A minibinder against the FlgA C-terminal domain, edit by edit

A lone phenylalanine, on a strand just past a short polar turn, was the landmark of this binding site. The target was a flagella basal body P-ring formation protein FlgA C-terminal domain-containing protein from Pseudomonadota, and the binder had 70 residues. All structures and binding effects described here were computed, not measured.

Target sequence: MRAPAVPVGAATVVTMPVAKGPPVIKRGDPVLIEAASDGFQISREGIAMGDAAVGARLLVKVGDTRTPVQAIAIADGRATLPGWGQ

Starting binder: SKINPKVFYDRRNLRKIKRKIRKIIKRLRDILKNAEKDDGDNESQIELIKELVEFLKAFLKKIEKEEASL

Here is the predicted structure of the unmutated complex.
Amino acid sequence: MRAPAVPVGAATVVTMPVAKGPPVIKRGDPVLIEAASDGFQISREGIAMGDAAVGARLLVKVGDTRTPVQAIAIADGRATLPGWGQ
Amino acid sequence: SKINPKVFYDRRNLRKIKRKIRKIIKRLRDILKNAEKDDGDNESQIELIKELVEFLKAFLKKIEKEEASL
Repeated sequence: MRAPAVPVGAATVVTMPVAKGPPVIKRGDPVLIEAASDGFQISREGIAMGDAAVGARLLVKVGDTRTPVQAIAIADGRATLPGWGQ
Repeated sequence: SKINPKVFYDRRNLRKIKRKIRKIIKRLRDILKNAEKDDGDNESQIELIKELVEFLKAFLKKIEKEEASL
């Protein structure tokens, strides 16, 4: 029978409820806009036009289009389409 | 092509891969409908979604040909 351990590490880093945290994508970074399902994915490469933390919306320049594409940051250099997780 | 597939699939599971691709197409079409309802300037977003759908439809046809050759 194991004695319950105090999860000290779980409470040591409590940031303000800033939903986004530090940026994982920065302006000028290459970004892959991904569409994925269970081990299959496709992506379209673009250039970040602003900084984004995980879960944050950013604009991505894709090819020579006149307007940027909106995306949601998920990790360093990776993003999804808005609404993908719904 | 401007679109990069990153896929590992086993040729023995072509039906499973086709199902995954169809799920992605369905989700893209749902997102496309919402984007087309938006009054904002999202022409590039709509174009990207359409390109992804067309790529996946062509990719499905390639897999169907591969499956038929087994």

The binder's two helices initially met that phenylalanine, target F40, from either side. Helix 1 also reached target D38 and W84, while helix 2 lay along I42, R44 and T67 to Q70. Each step edited the best design so far, called the parent. Edits always name binder residues.

The first step was K20E/L28A/Q45V/L56V. Binder K20 had hydrogen-bonded to the target's D38 backbone and Q45 to its Q70 backbone, while L28 touched W84 and L56 touched F40 and I42. The variant's predicted affinity decreased sharply. A28 only grazed target W84, V56 lost F40, and V45 could not make the hydrogen bond. Lost packing probably contributed, as may the placement of acidic E20 beside target D38.

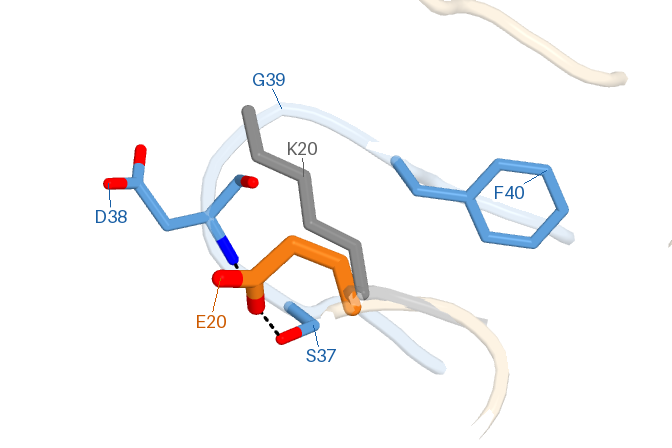
K20E near target S37, D38 and F40, with the old side chain gray, the new one orange and target residues blue. Dashes in these pictures mark polar contacts in a single prediction; a bond that most other predictions lack is treated as absent in the text.

Next came K20P/I24T/S44L. Binder K20 had contacted target D38 and F40, I24 had nestled among A36, S37, F40 and W84, and S44 had hydrogen-bonded to T67. The variant was predicted to be strongly affinity-lowering. Binder T24 hydrogen-bonded to target S37 but left F40, and L44 merely rested on T67. Proline at 20 may also have distorted helix 1.

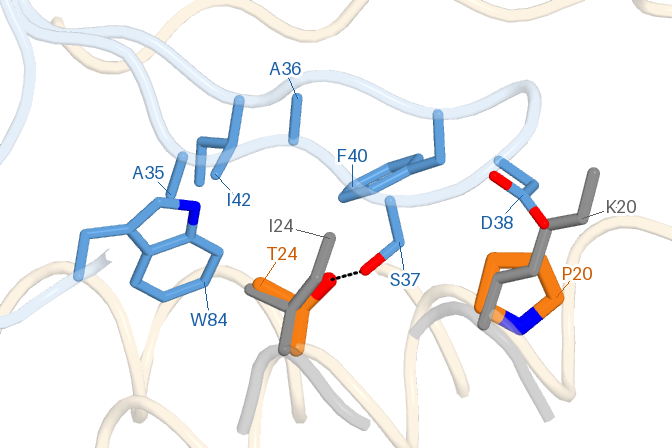
I24T and K20P near target S37, D38, F40 and W84.

In I31T/S44W/Q45Y, the replaced residues had touched target W84, T67 and Q70, respectively. The change was expected to hurt binding badly. No reliable complex emerged, so crowding by two adjacent aromatic rings is only a guess at the cause.

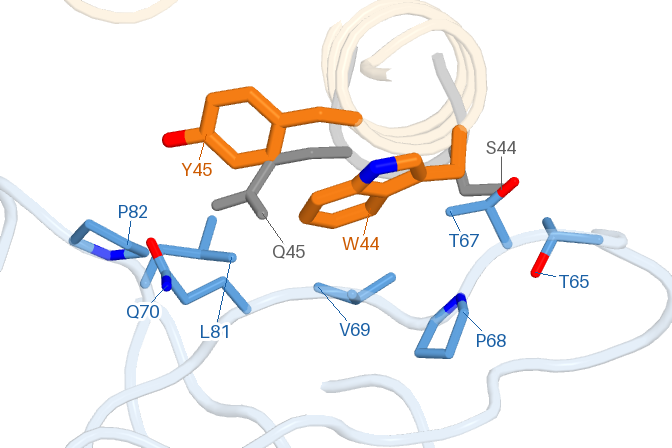
S44W and Q45Y near target T67, V69 and Q70.

I17T replaced an isoleucine that just brushed target F40. Predicted affinity was maintained. The threonine settled against the ring, suggesting that a smaller branched side chain sufficed. The parent was kept.

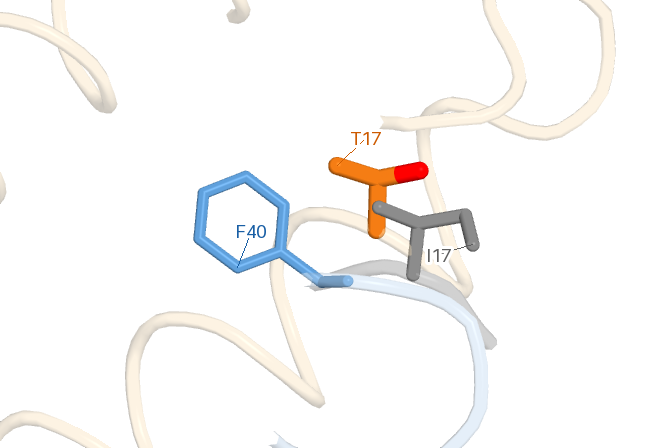
I17T beside target F40.

The following step was I3T/K23R/L48K/L56I. Binder I3 had touched target I42, K23 had grazed S37, L48 had lain against I33, R44 and V69, and L56 against F40 and I42. The models marked this variant as severely affinity-lowering. Its placement was too uncertain to read contacts from, though a lysine at 48 would plausibly clash with hydrophobic neighbors and the positive charge of target R44.

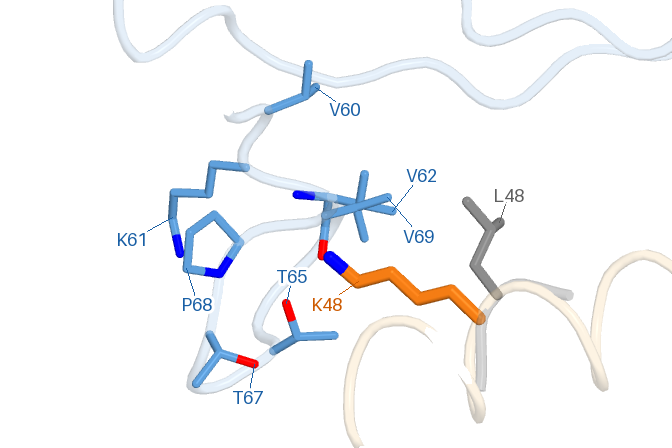
L48K laid onto the parent's pose, near target V62, T67 and V69.

K6I/K20N/I21A/S44A altered binder K6, which had no stable contact, K20 at target D38 and F40, I21 at F40, and S44 at T67. The change was predicted to help binding, and the variant became the parent. Binder I6, N20, A21 and I17 all touched target F40, and N20 hydrogen-bonded to S37. A44 stayed against target T67 without serine's hydrogen bonds. Better enclosure of the phenylalanine may explain the gain, but no single edit can be credited.

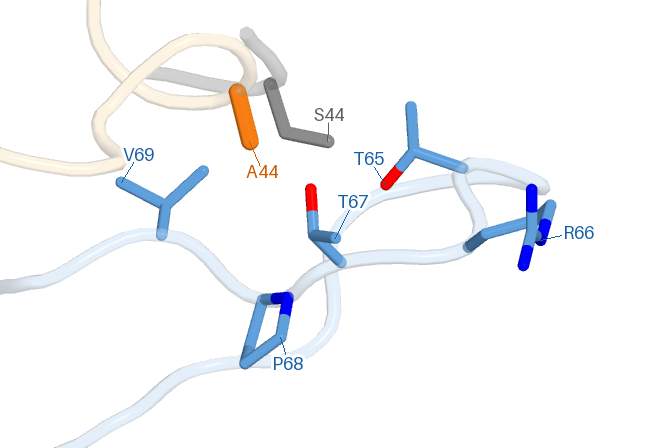
S44A near target T67, P68 and V69.

Then came P5Y/K16E/L48G. Binder P5 and K16 had lightly touched target Q41 and D38, while L48 sat on I33, R44 and V69. Computed affinity fell steeply. The binder shifted, with Y5 reaching target I42 and R44 and G48 making no lasting contact. Glycine likely both emptied a hydrophobic site and loosened helix 2.

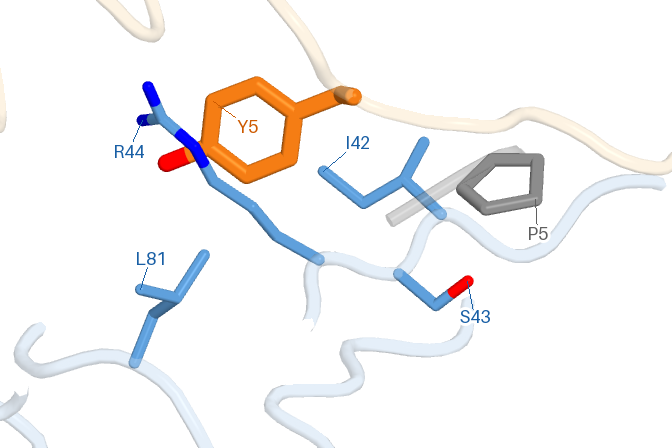
P5Y near target I42 and R44, with the old binder laid onto the new pose.

Q45N shortened a glutamine that, in this parent, rested on target P82. The variant was predicted to be affinity-enhancing and was carried forward. The asparagine lay against target V69 and Q70 and hydrogen-bonded to the Q70 backbone. Because this edit stood alone, the gain belongs to it, probably because the shorter amide reached that backbone more comfortably.

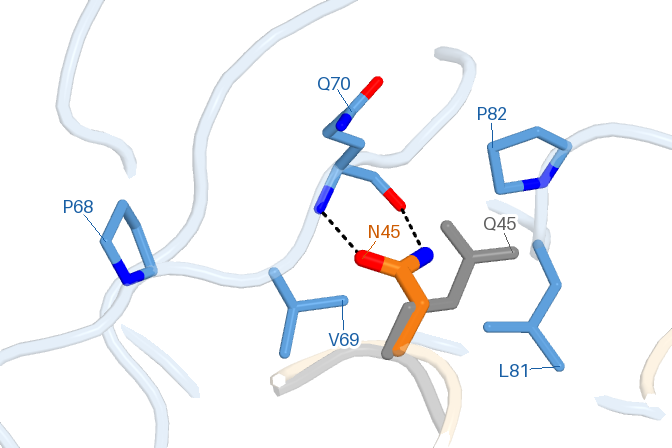
Q45N near target V69, Q70 and P82.

In F8R/I24V/E51D/F59G, binder F8 had lacked a consistent partner, I24 had touched target A35 to S37, F40 and W84, E51 had formed a salt bridge with R44, and F59 had touched F40. The change was expected to hurt binding. V24 and D51 preserved their contacts, and R8 paired with the target's Q41 backbone. G59 lost target F40, making the missing ring a likely cause.

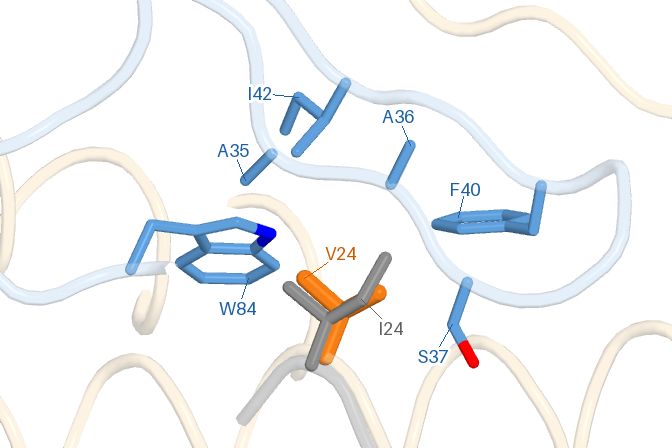
I24V near target A35, A36, F40 and W84.

The next step was I6P/F8L/N20L/E51Q. Binder I6 and F8 had made little or no contact, N20 had hydrogen-bonded to target S37, and E51 had paired with R44. Modelled affinity held about level, and the parent stayed. Binder L20 spread over target S37, D38 and F40, Q51 hydrogen-bonded to R44, and the binder's first residues gained contacts. These replacements may have offset what was lost.

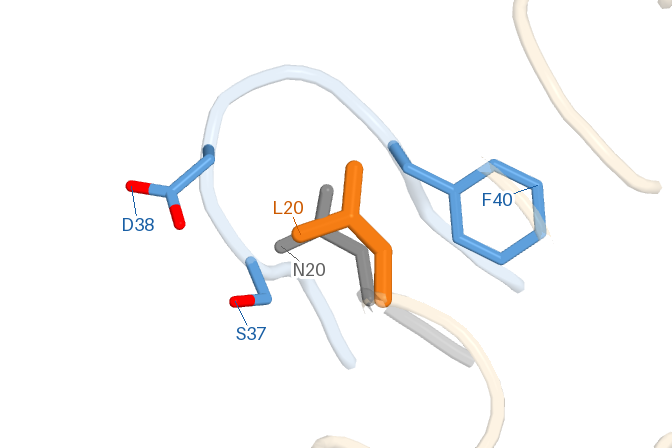
N20L near target S37, D38 and F40.

P5F enlarged a residue that skimmed target I42. The variant was predicted to be affinity-lowering. The new ring reached target F40 and I42, but binder K16 lost its salt bridge to D38 and N20 lost packing against S37. The added bulk seems to have rearranged the interface at a net cost.

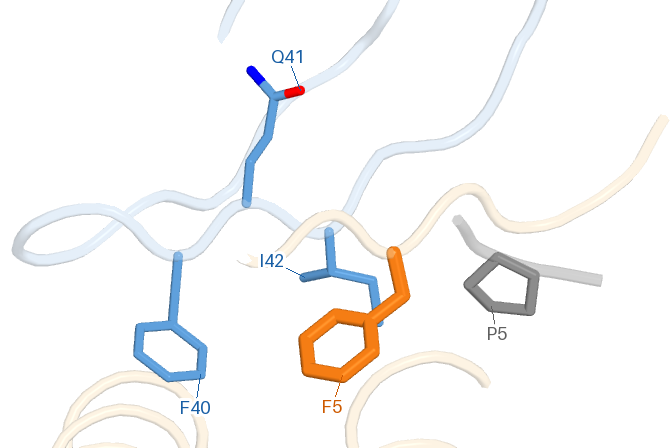
P5F near target F40 and I42, with the old binder laid onto the new pose.

I49T changed a residue at the fringe of target L81. It was computed to be neutral for binding and was not kept. The threonine touched just as lightly, so the position apparently contributed little.

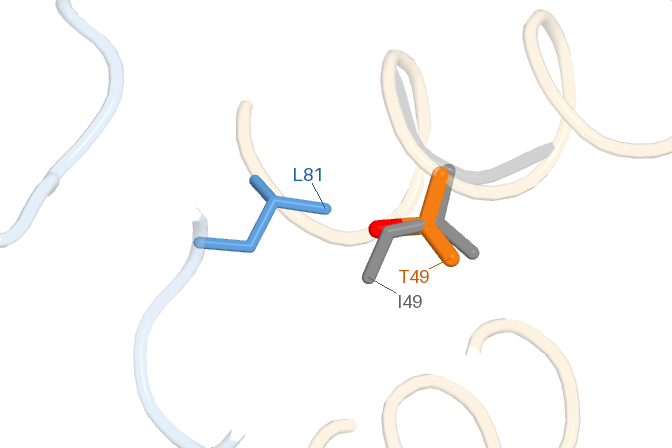
I49T beside target L81.

In K16S/I24F/L28W, binder K16 had paired with target D38, I24 had filled the space between F40 and W84, and L28 had leaned on W84. Predicted affinity dropped greatly. Both new rings touched target W84, but the salt bridge vanished, as did the contacts of binder I17 with F40 and N20 with S37. The larger side chains may have pried helix 1 away.

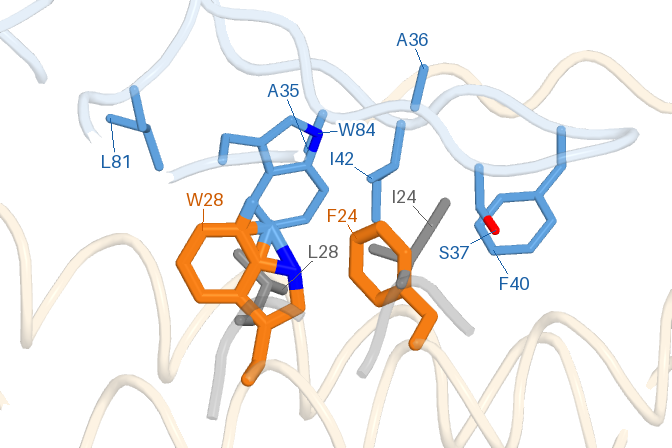
I24F and L28W near target F40, L81 and W84.

I17T/I24V/I49T combined edits at binder I17, on target F40, I24, between F40 and W84, and I49, near L81. The variant was predicted to be affinity-enhancing and became the parent. Contacts hardly changed, except that V24 no longer touched target S37, so they do not explain the gain. Both threonine edits had been neutral alone, but valine was never tried by itself.

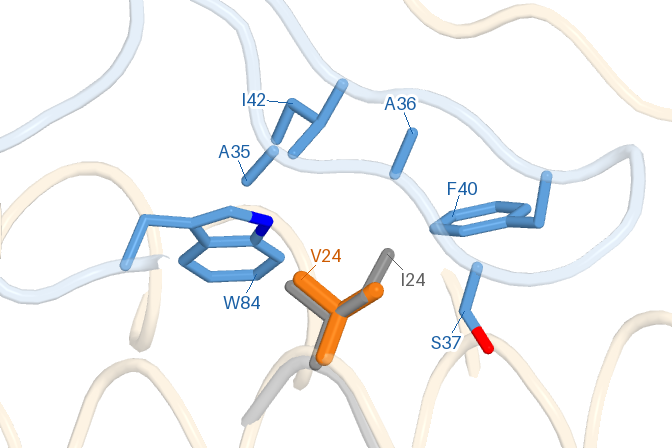
I24V near target A36, S37, F40 and W84.

K23E/A44S/L48M/E51P followed. Binder K23 had grazed target S37, A44 had touched T67 and V69, L48 had touched R44 and V69, and E51 had paired with R44. The change was expected to hurt binding. Binder S44 hydrogen-bonded to target T67 and P68, and M48 reached more widely, but P51 lost the salt bridge. A proline within helix 2 plausibly outweighed the added contacts.

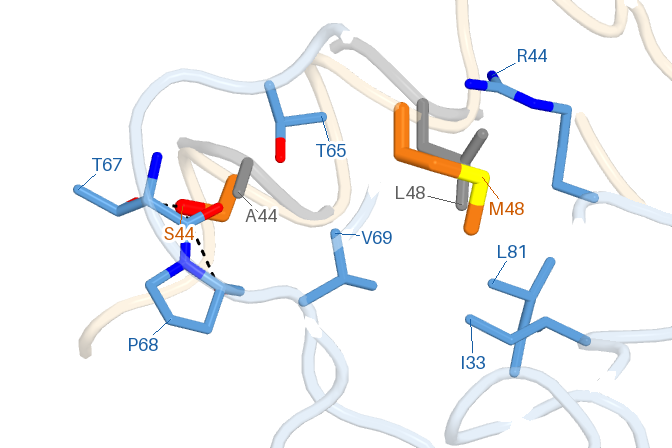
L48M and A44S near target R44, T67, V69 and L81.

In N4D/F8R/K16R, binder N4 had no regular partner, F8 had paired with the target's Q41 backbone, and K16 had formed a salt bridge with D38. Predicted affinity was maintained, and the parent stayed. R8 kept the backbone bond, which needs no particular side chain, while D4 and R16 barely reached target R44 and D38. The salt bridge therefore seemed dispensable in this combination.

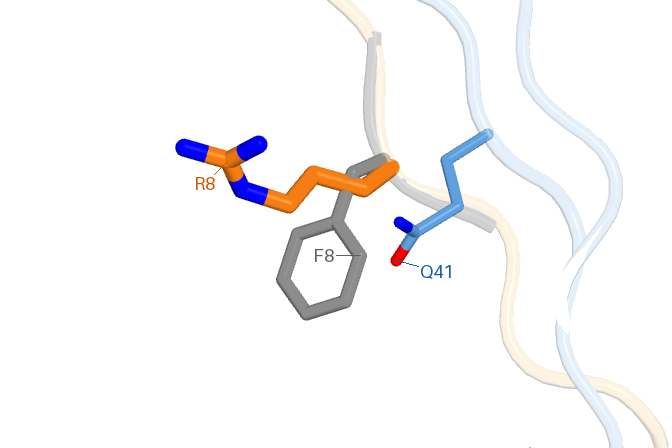
F8R beside target Q41.

The best design overall carried K6I/I17T/K20N/I21A/I24V/S44A/Q45N/I49T. It had a confidently modelled interface and was predicted to bind far better than the start.

Final binder: SKINPIVFYDRRNLRKTKRNARKVIKRLRDILKNAEKDDGDNEANIELTKELVEFLKAFLKKIEKEEASL

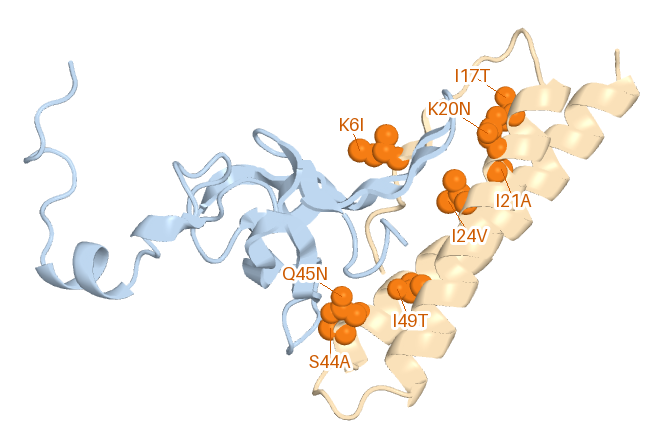
The final complex, with the target pale blue, the binder pale orange and side chains that differ from the start as orange spheres.

The predictions favored surrounding target F40 and I42 with compact side chains at binder 17, 21 and 24 and larger hydrophobic ones at 52, 55, 56 and 59. Binder 6 and 8 added backbone pairing with target S43 and Q41. Target W84 suited aliphatic residues at 24, 28 and 31, and V69 suited alanine at 44 and leucine at 48. The clearest polar preference was asparagine at 45, bonded to the target's Q70 backbone. Binder N20 and E51 complemented target S37 and R44, though both appeared replaceable.

The predictions disfavored an aromatic ring at binder 5. They also went against variants with proline or glycine in the contacting helices, bulky residues at 24, 28 or 44, or a charge at 48, although those edits were only ever tried alongside others.